Researcher: The target is a tetratricopeptide repeat protein from Deinococcus: MKPSLSAAADALHTAEQAWAAGKPQRARPQLEQALDLLTRLRPSQDRDALLARTHLGLHQLSEQAGQQGRSERHLRWGVSYARTAGDGAVRTYAQEMWNRWQSHSRQ

The starting nanobody, numbered sequentially along its chain, is: EVQLVESGGGLVQTGDSLRLSCAASGSISSISDWAWFRQAPGKQRELVARVDSGGTPNYADFAKVRFTISRDTAKQTVYLQMSSLRPEDTAVYYCAVHSGSRDYWGQGTQVTVSS

Predicted complex (target, then binder):
């Protein structure tokens, strides 16, 4: 699949639908595909918005799977890309994930 | 597999400069983004700076004036030039990269700034 913003957005949407359907095993490959596609694109605010959403999805999956190290790494990348996303909704979502993680992690 | 090795940490005085380096090795097809994070004692790890494949940096607010991130693609190395160091900059500094769907992190290098 050739990298494009639309291809990455489609993979992310598919993952979000699988997650909503209670199928995390189907969501993870789509999030990983989105990440691979996005990291091949020229930098842009739109790329960074999708990167932030993708990392936050991987953070949630890793939390559910008890993968504390992977969860933390994805959260930190997600918050970082939200800073450059140019999208207030993405920034707010990243802040919510961060606050929730801090309240449970005692760190 | 990508391996990251940080270097350049140490004990310095308030007002000094210090340059951290992070060299990547292994099966590197392309690195899209490099970042420096830091973790001070008793604090959460935080972004210091990120540089993308086009060489555009992004800095945390505390780093904007005093720190410069740069990359040398030929050497597969990222640098963090730190100037006007303060005791609050004391932390373990971690290099991290994106390559494809994976991220890689170094073991960290200690920076200690005495007053």
């Amino acid at each position: 699949m050739k990298p494009s913003l639309s291809a990455a957005a489609d993979a992310l949407h598919t993952a979000e639908q699988a997650w909503a359907a209670g199928k995390p095993q189907r969501a993870r490959p789509q999030l990983e595909q989105a990440l691979d596609l996005l990291t091949r694109l020229r930098p842009s605010q739109d790329r960074d918005a999708l990167l932030a959403r993708t990392h936050l999805g991987l953070h949630q999956l890793s939390e559910q799977a008890g993968q504390q190290g992977r969860s933390e790494r994805h959260l930190r990348w997600g918050v970082s890309y939200a800073r450059t996303a140019g999208d207030g909704a993405v920034r707010t979502y990243a802040q919510e994930m961060w606050n929730r993680w801090q309240s449970h992690s005692r760190q | 597999e990508v391996q990251l090795v940080e270097s350049g940490g140490g004990l310095v005085q308030t007002g000094d400069s210090l340059r951290l380096s992070c060299a990547a090795s292994g099966s590197i097809s392309s690195i899209s983004d490099w970042a420096w994070f830091r973790q001070a004692p008793g604090k959460q790890r935080e972004l210091v700076a990120r540089v993308d494949s086009g060489g555009t940096p992004n800095y945390a607010d505390f780093a904007k004036v005093r720190f410069t991130i740069s990359r040398d693609t030929a050497k597969q190395t990222v640098y963090l030039q730190m100037s006007s160091l303060r005791p609050e900059d004391t932390a373990v500094y971690y290099c991290a990269v994106h390559s494809g769907s994976r991220d890689y992190w170094g073991q960290g290098t200690q920076v200690t700034v005495s007053s």

Modeller: Every structure and outcome here is computed, not measured, with effects judged by comparing predicted interfaces.

Researcher: What does D52E do in the binder's CDR2?

Modeller: It gives a large predicted loss. Both side chains rest against target P43, but the longer glutamate also forms a salt bridge with target R47 and approaches the negative D48. That repulsion may outweigh the new pairing, and binder S32 and F37 also lose their packing.

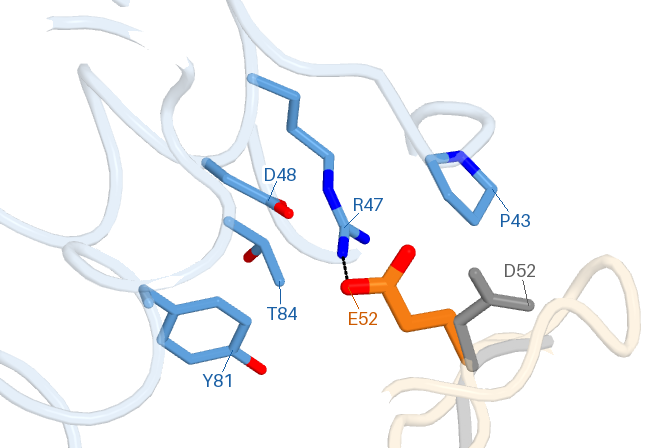
D52E near target P43, R47, D48 and Y81, with the old side chain gray, the new one orange and target residues blue. In every panel, a dashed line is a polar contact in that particular model; the discussion ignores those that don't recur across predictions.

Researcher: And D33G, in CDR1?

Modeller: This candidate ranks lower than the parent, still the starting design. The aspartate pairs with target R47 and both hydrogen-bonds to and lies against Y81, whereas glycine holds no lasting contact. Binder D52 takes over the polar interactions but comes close to target D48, so the compensation seems incomplete.

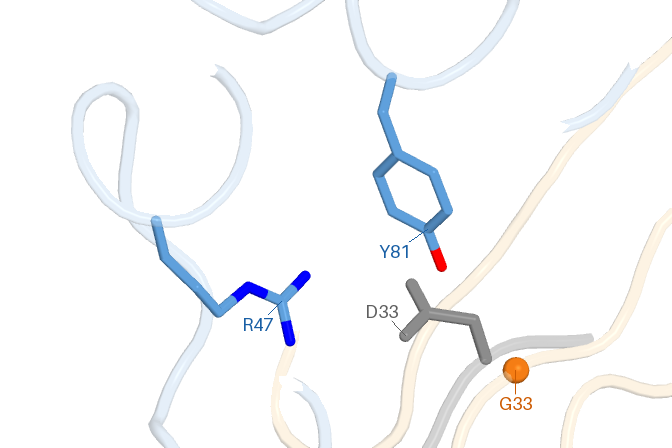
D33G beside target R47 and Y81.

Researcher: How about R50H and Y59H in CDR2, with D103N in CDR3?

Modeller: Predicted binding is much weaker, and the binder cannot be placed reliably. In the parent, R50 forms a salt bridge with target D48 and hydrogen bonds with S80 and T84. The backbone of binder Y59 bonds to target R83, and binder D103 pairs with target R73. Removing two charged partners could explain the loss, but no mutation is isolated.

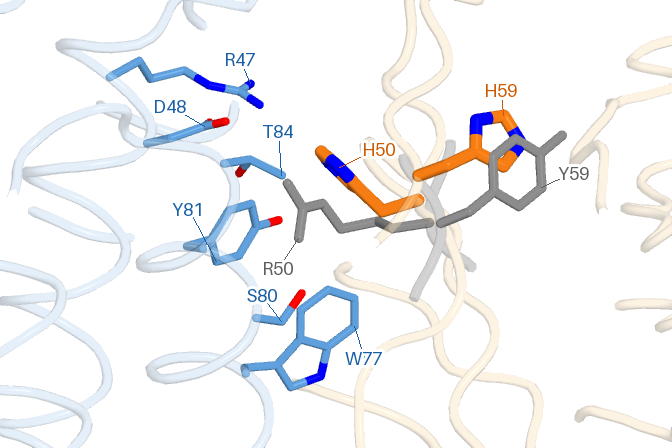
R50H and Y59H with target D48, S80, Y81 and T84.

Researcher: What about one mutation in each CDR: S32A, S53K and S101L?

Modeller: Together they are expected to hurt. K53 gains a hydrogen bond to the backbone of target R40, but A32 lets go of target T39. Position 101 trades target D36 for L35, while binder H98 loses its contacts with L35 and T39, perhaps crowded by the new leucine.

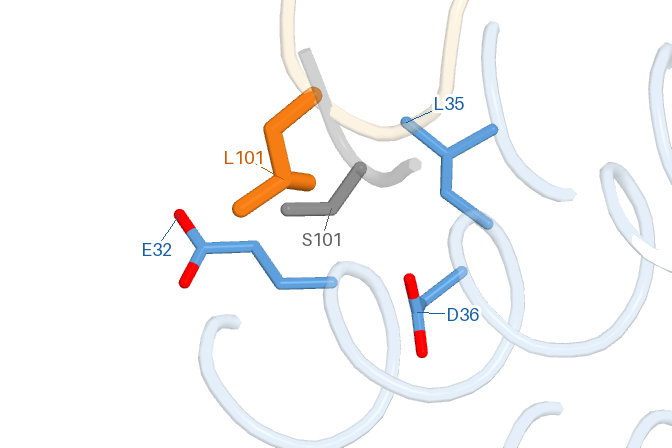
S101L beside target E32, L35 and D36.

Researcher: Suppose CDR2 takes R50Y, G54N and N58D?

Modeller: That ranks far lower, with no trustworthy pose from which to read new contacts. Tyrosine cannot reproduce the arginine's salt bridge to target D48. Position 58, formerly against target T84, also turns negative, so the loop may suit this surface less well. Position 54 only grazes target P43 in the parent.

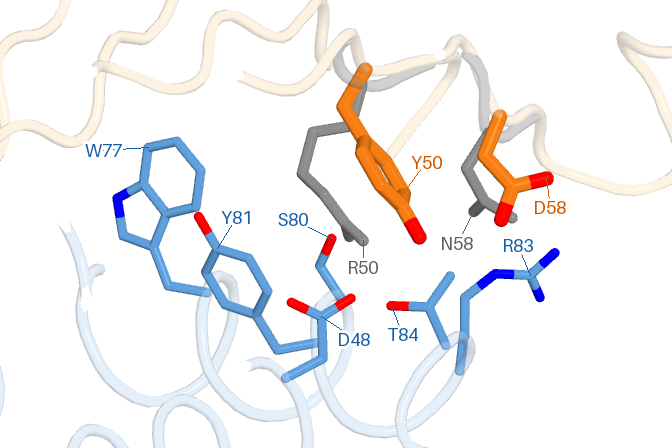
R50Y and N58D laid onto the parent's pose, near target D48, S80, R83 and T84.

Researcher: What happens with N58Y, H98R and S101A?

Modeller: The set is expected to reduce affinity. H98 in CDR3 nestles among target L35, T39, H55, W77 and Y81 and hydrogen-bonds to H55. Arginine keeps only the packing against H55 and W77, suggesting a poor fit for a long, positive side chain. A101 merely brushes the target, while Y58 lies against target R83 and T84.

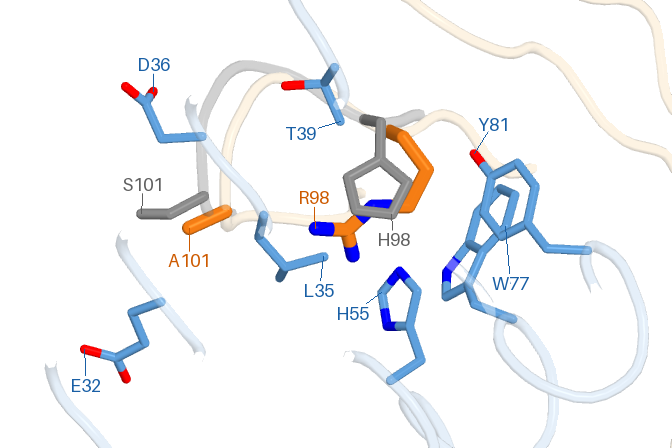
H98R and S101A among target E32, L35, T39, H55, W77 and Y81.

Researcher: And P57A, H98D and R102S?

Modeller: A predicted gain, and this candidate becomes the parent. D98 touches fewer residues than histidine but hydrogen-bonds to both H55 and Y81 of the target, which plausibly suit a compact acceptor. Positions 57 and 102 have no persistent target contact before or after. That points toward D98, although the other mutations could act through loop shape or charge.

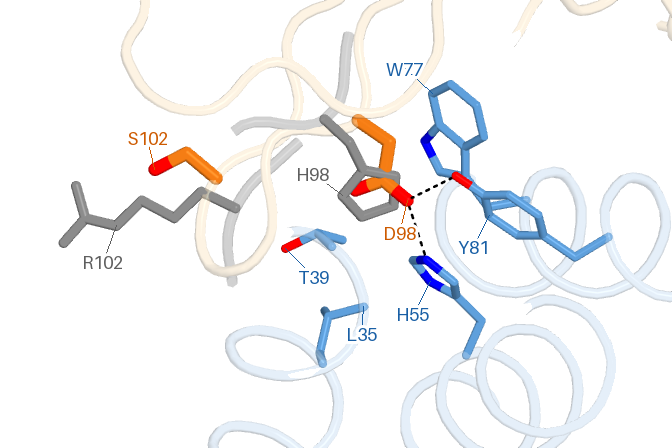
H98D and R102S with target L35, T39, H55, W77 and Y81.

Researcher: On that parent, what do I31L, G54D and N58Y do?

Modeller: Predicted binding is weaker. L31 reaches target R40 and D54 settles against target P43, but Y58 gives up the asparagine's hydrogen bond to target R83. Binder S32 loses its hold on target T39 and R47, and binder D52 now pairs with R47 while nearing target D48. Extra negative charge in CDR2 may be unwelcome here.

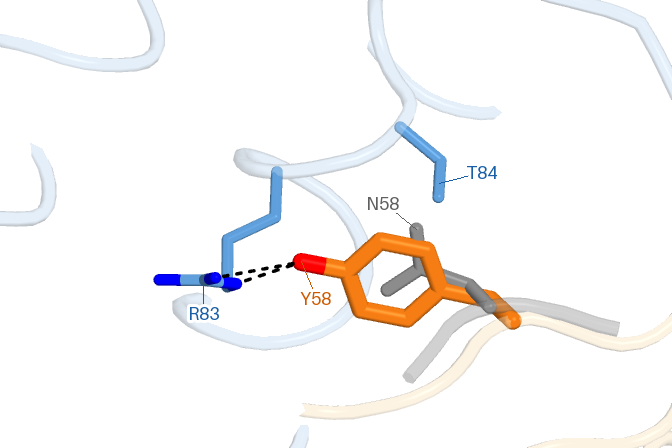
N58Y beside target R83 and T84.

Researcher: How does the candidate with D33G, N58G and D98W fare?

Modeller: It ranks far below the parent and has no dependable pose. The glycines remove side chains that engaged target R47, Y81, R83 and T84. Tryptophan puts a bulky ring where a small carboxylate bonded to target H55 and Y81. D33G is already unfavorable alone, though all three may contribute.

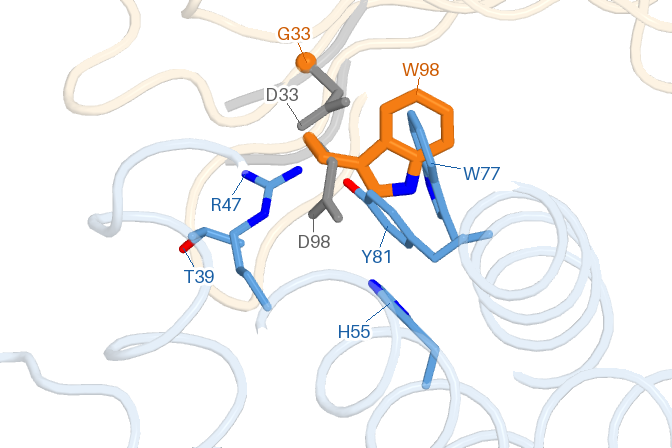
D98W and D33G laid onto the parent's pose, near target R47, H55, W77 and Y81.

Researcher: What about I28V with I31L and N58Y?

Modeller: These are expected to enhance affinity, and all three carry forward. Where isoleucine made no stable contact, L31 in CDR1 lies along target R40, L41 and R42, at the end of a helix and the start of a loop. Y58 rests on target T84, and V28 stays off the interface. The leucine's packing may offset the hydrogen bonds lost at binder positions 32, 33 and 58. The earlier candidate with I31L and N58Y had G54D and lacked I28V, so either difference could explain the reversal.

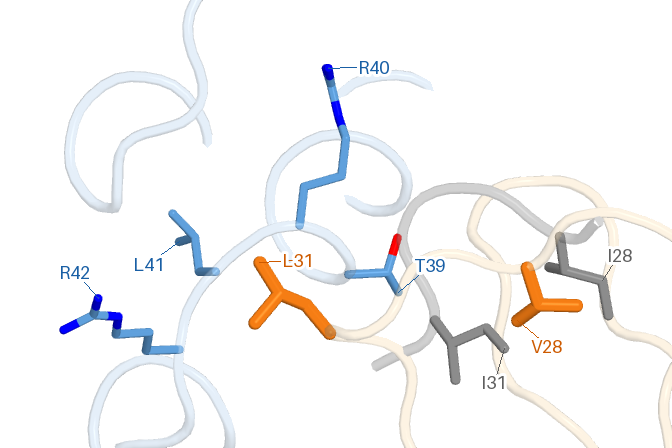
I31L and I28V, with the old binder laid onto the new pose, near target T39, R40, L41 and R42.

Researcher: What does D98N do alone?

Modeller: It brings a large predicted loss. Asparagine keeps the hydrogen bonds to target H55 and Y81 and the packing against W77 and Y81, so the contacts do not explain it. The shapes are nearly identical, which suggests that the charge matters, or that having two accepting oxygens does.

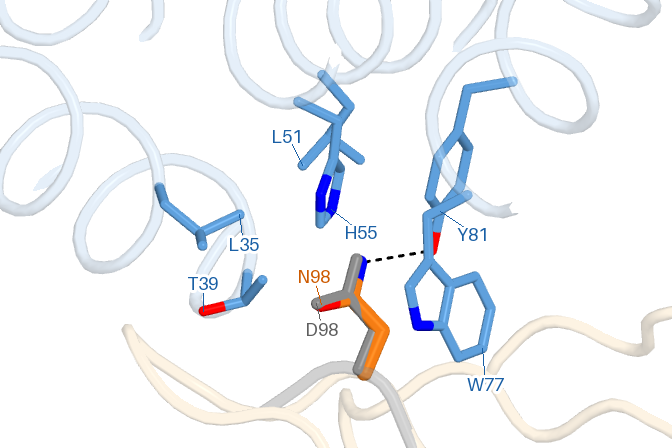
D98N among target T39, H55, W77 and Y81.

Researcher: And D33E?

Modeller: Predicted binding is much weaker. Glutamate preserves the salt bridge to target R47 and the contact with Y81, but its extra carbon brings the charge near target D48. Binder G100 also loses its backbone hydrogen bond to target T39. Length appears to count here as well as charge.

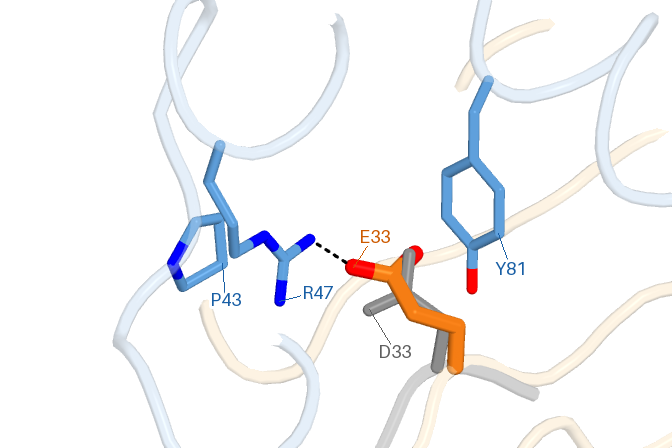
D33E beside target P43, R47 and Y81.

Researcher: How do L31I, T56R and D98Q compare with the parent?

Modeller: They rank lower. Returning to isoleucine forfeits the packing along target R40 to R42, and R56 only skims the surface. Q98 still bonds to target H55 but no longer to Y81. This fits a preference for L31 and D98 without separating their effects.

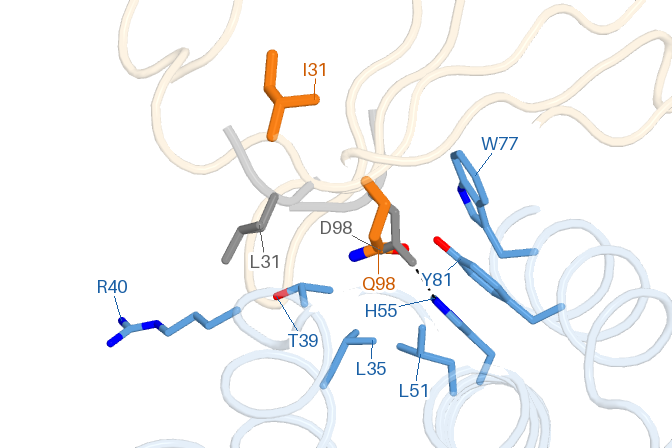
D98Q and L31I with target T39, R40, H55, W77 and Y81.

Researcher: What comes of D33M, V97I and S101K?

Modeller: They are expected to hurt badly. Methionine lies against target T39, R47 and Y81 but cannot form the aspartate's salt bridge, a likely cost. Binder positions 100 and 101 lose their backbone hydrogen bonds to target T39 and D36, respectively. Position 97 hardly reaches target W77 with either side chain.

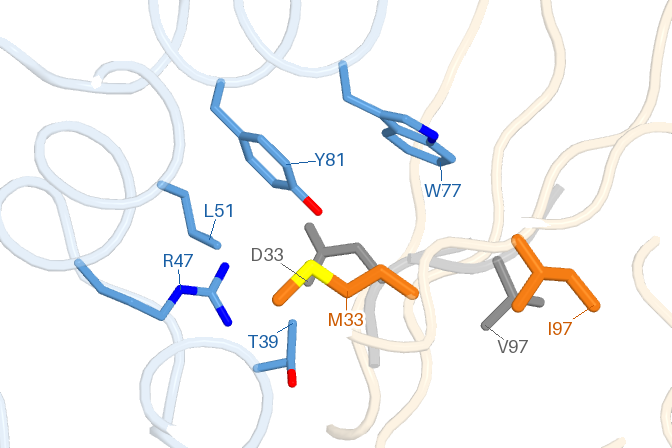
D33M and V97I near target T39, R47, W77 and Y81.

Researcher: What about R50S by itself?

Modeller: The predicted loss is large, and the binder's placement becomes uncertain. In the parent, R50 stretches across target W77, S80 and Y81 and hydrogen-bonds to S80 and T84. Serine is presumably too short to do this. Here the arginine has no salt bridge and even sits near the positive target R47, so its value probably lies in reach and hydrogen bonding.

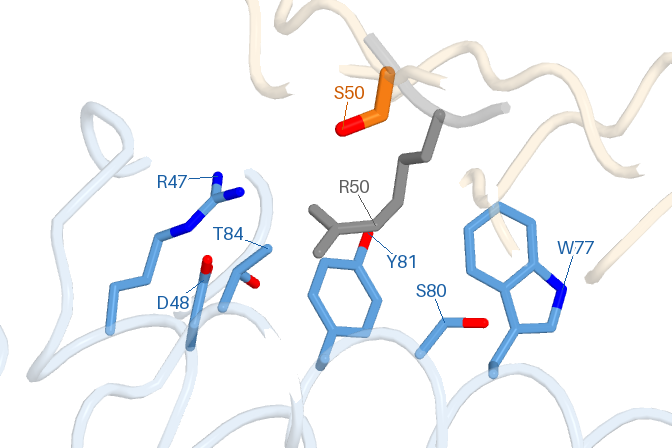
R50S with target R47, W77, S80, Y81 and T84.

Researcher: And G100I, in CDR3?

Modeller: Predicted binding is stronger, making this the new parent. Glycine offered a backbone hydrogen bond to target T39, whereas isoleucine packs against E32 and L35 on the same helix. T39 stays engaged through new contacts with binder S29 and D98, and framework R45 gains a salt bridge to target E72. Covering the nonpolar L35 is a plausible source of the gain.

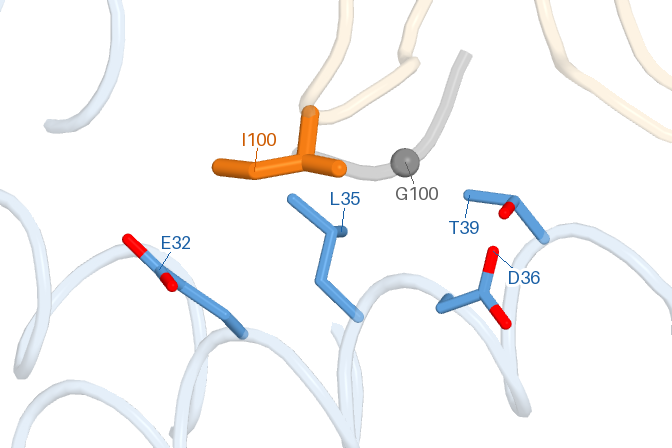
G100I beside target E32, L35, D36 and T39.

Researcher: What do S32T, V97I and D98L do together?

Modeller: They are expected to reduce affinity sharply, and no reliable pose emerges. In the parent, S32 lightly touches target T39 and V97 bonds to target R73 through its backbone. Leucine cannot replace the hydrogen bonds from D98 to target H55 and Y81, making it the likeliest cause, though it is not isolated.

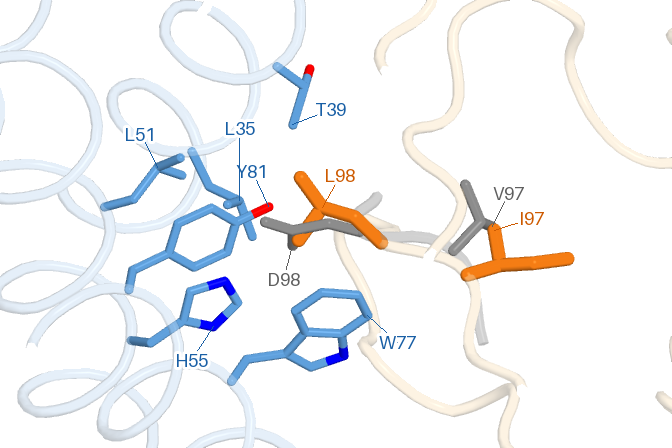
D98L and V97I among target T39, H55, W77 and Y81.

Researcher: Which design ranks highest overall?

Modeller: The one carrying I28V, I31L, P57A, N58Y, H98D, G100I and R102S. It ranks far above the start and has a confidently predicted interface: EVQLVESGGGLVQTGDSLRLSCAASGSVSSLSDWAWFRQAPGKQRELVARVDSGGTAYYADFAKVRFTISRDTAKQTVYLQMSSLRPEDTAVYYCAVDSISSDYWGQGTQVTVSS

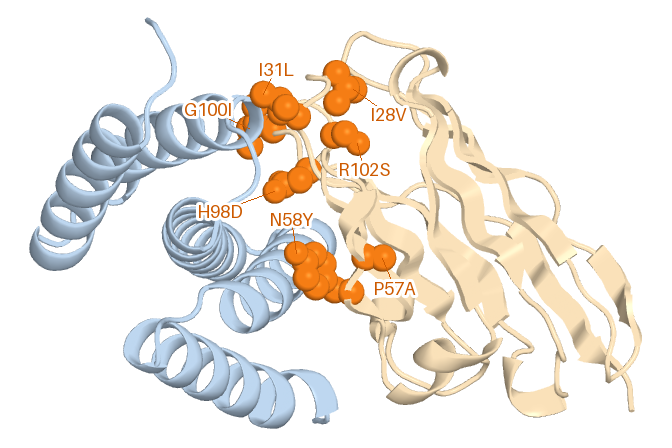
The final complex, with the target pale blue, the binder pale orange and side chains that differ from the start as orange spheres.

Researcher: So what does this target want from a binder?

Modeller: The predictions favor three charged binder residues gathered around target Y81. A short acid at 33 pairs with target R47, an arginine at 50 reaches target S80 and T84, and an aspartate at 98 bonds to target H55 and Y81. Around them, they favor nonpolar packing: isoleucine at 100 against target E32 and L35 and, less certainly, leucine at 31 along target R40 to R42. Framework F37, R45 and W105 extend the modelled interface along the target helix from G69 to R76, though no candidate tests them.

The predictions argue against replacing binder R50, removing the acid at 33, or lengthening the acids at 33 and 52 toward target D48. They also disfavor an amide at 98, and candidates with bulky, nonpolar or positive residues there all rank lower. Even mutations as conservative as D33E and D98N carry large predicted losses.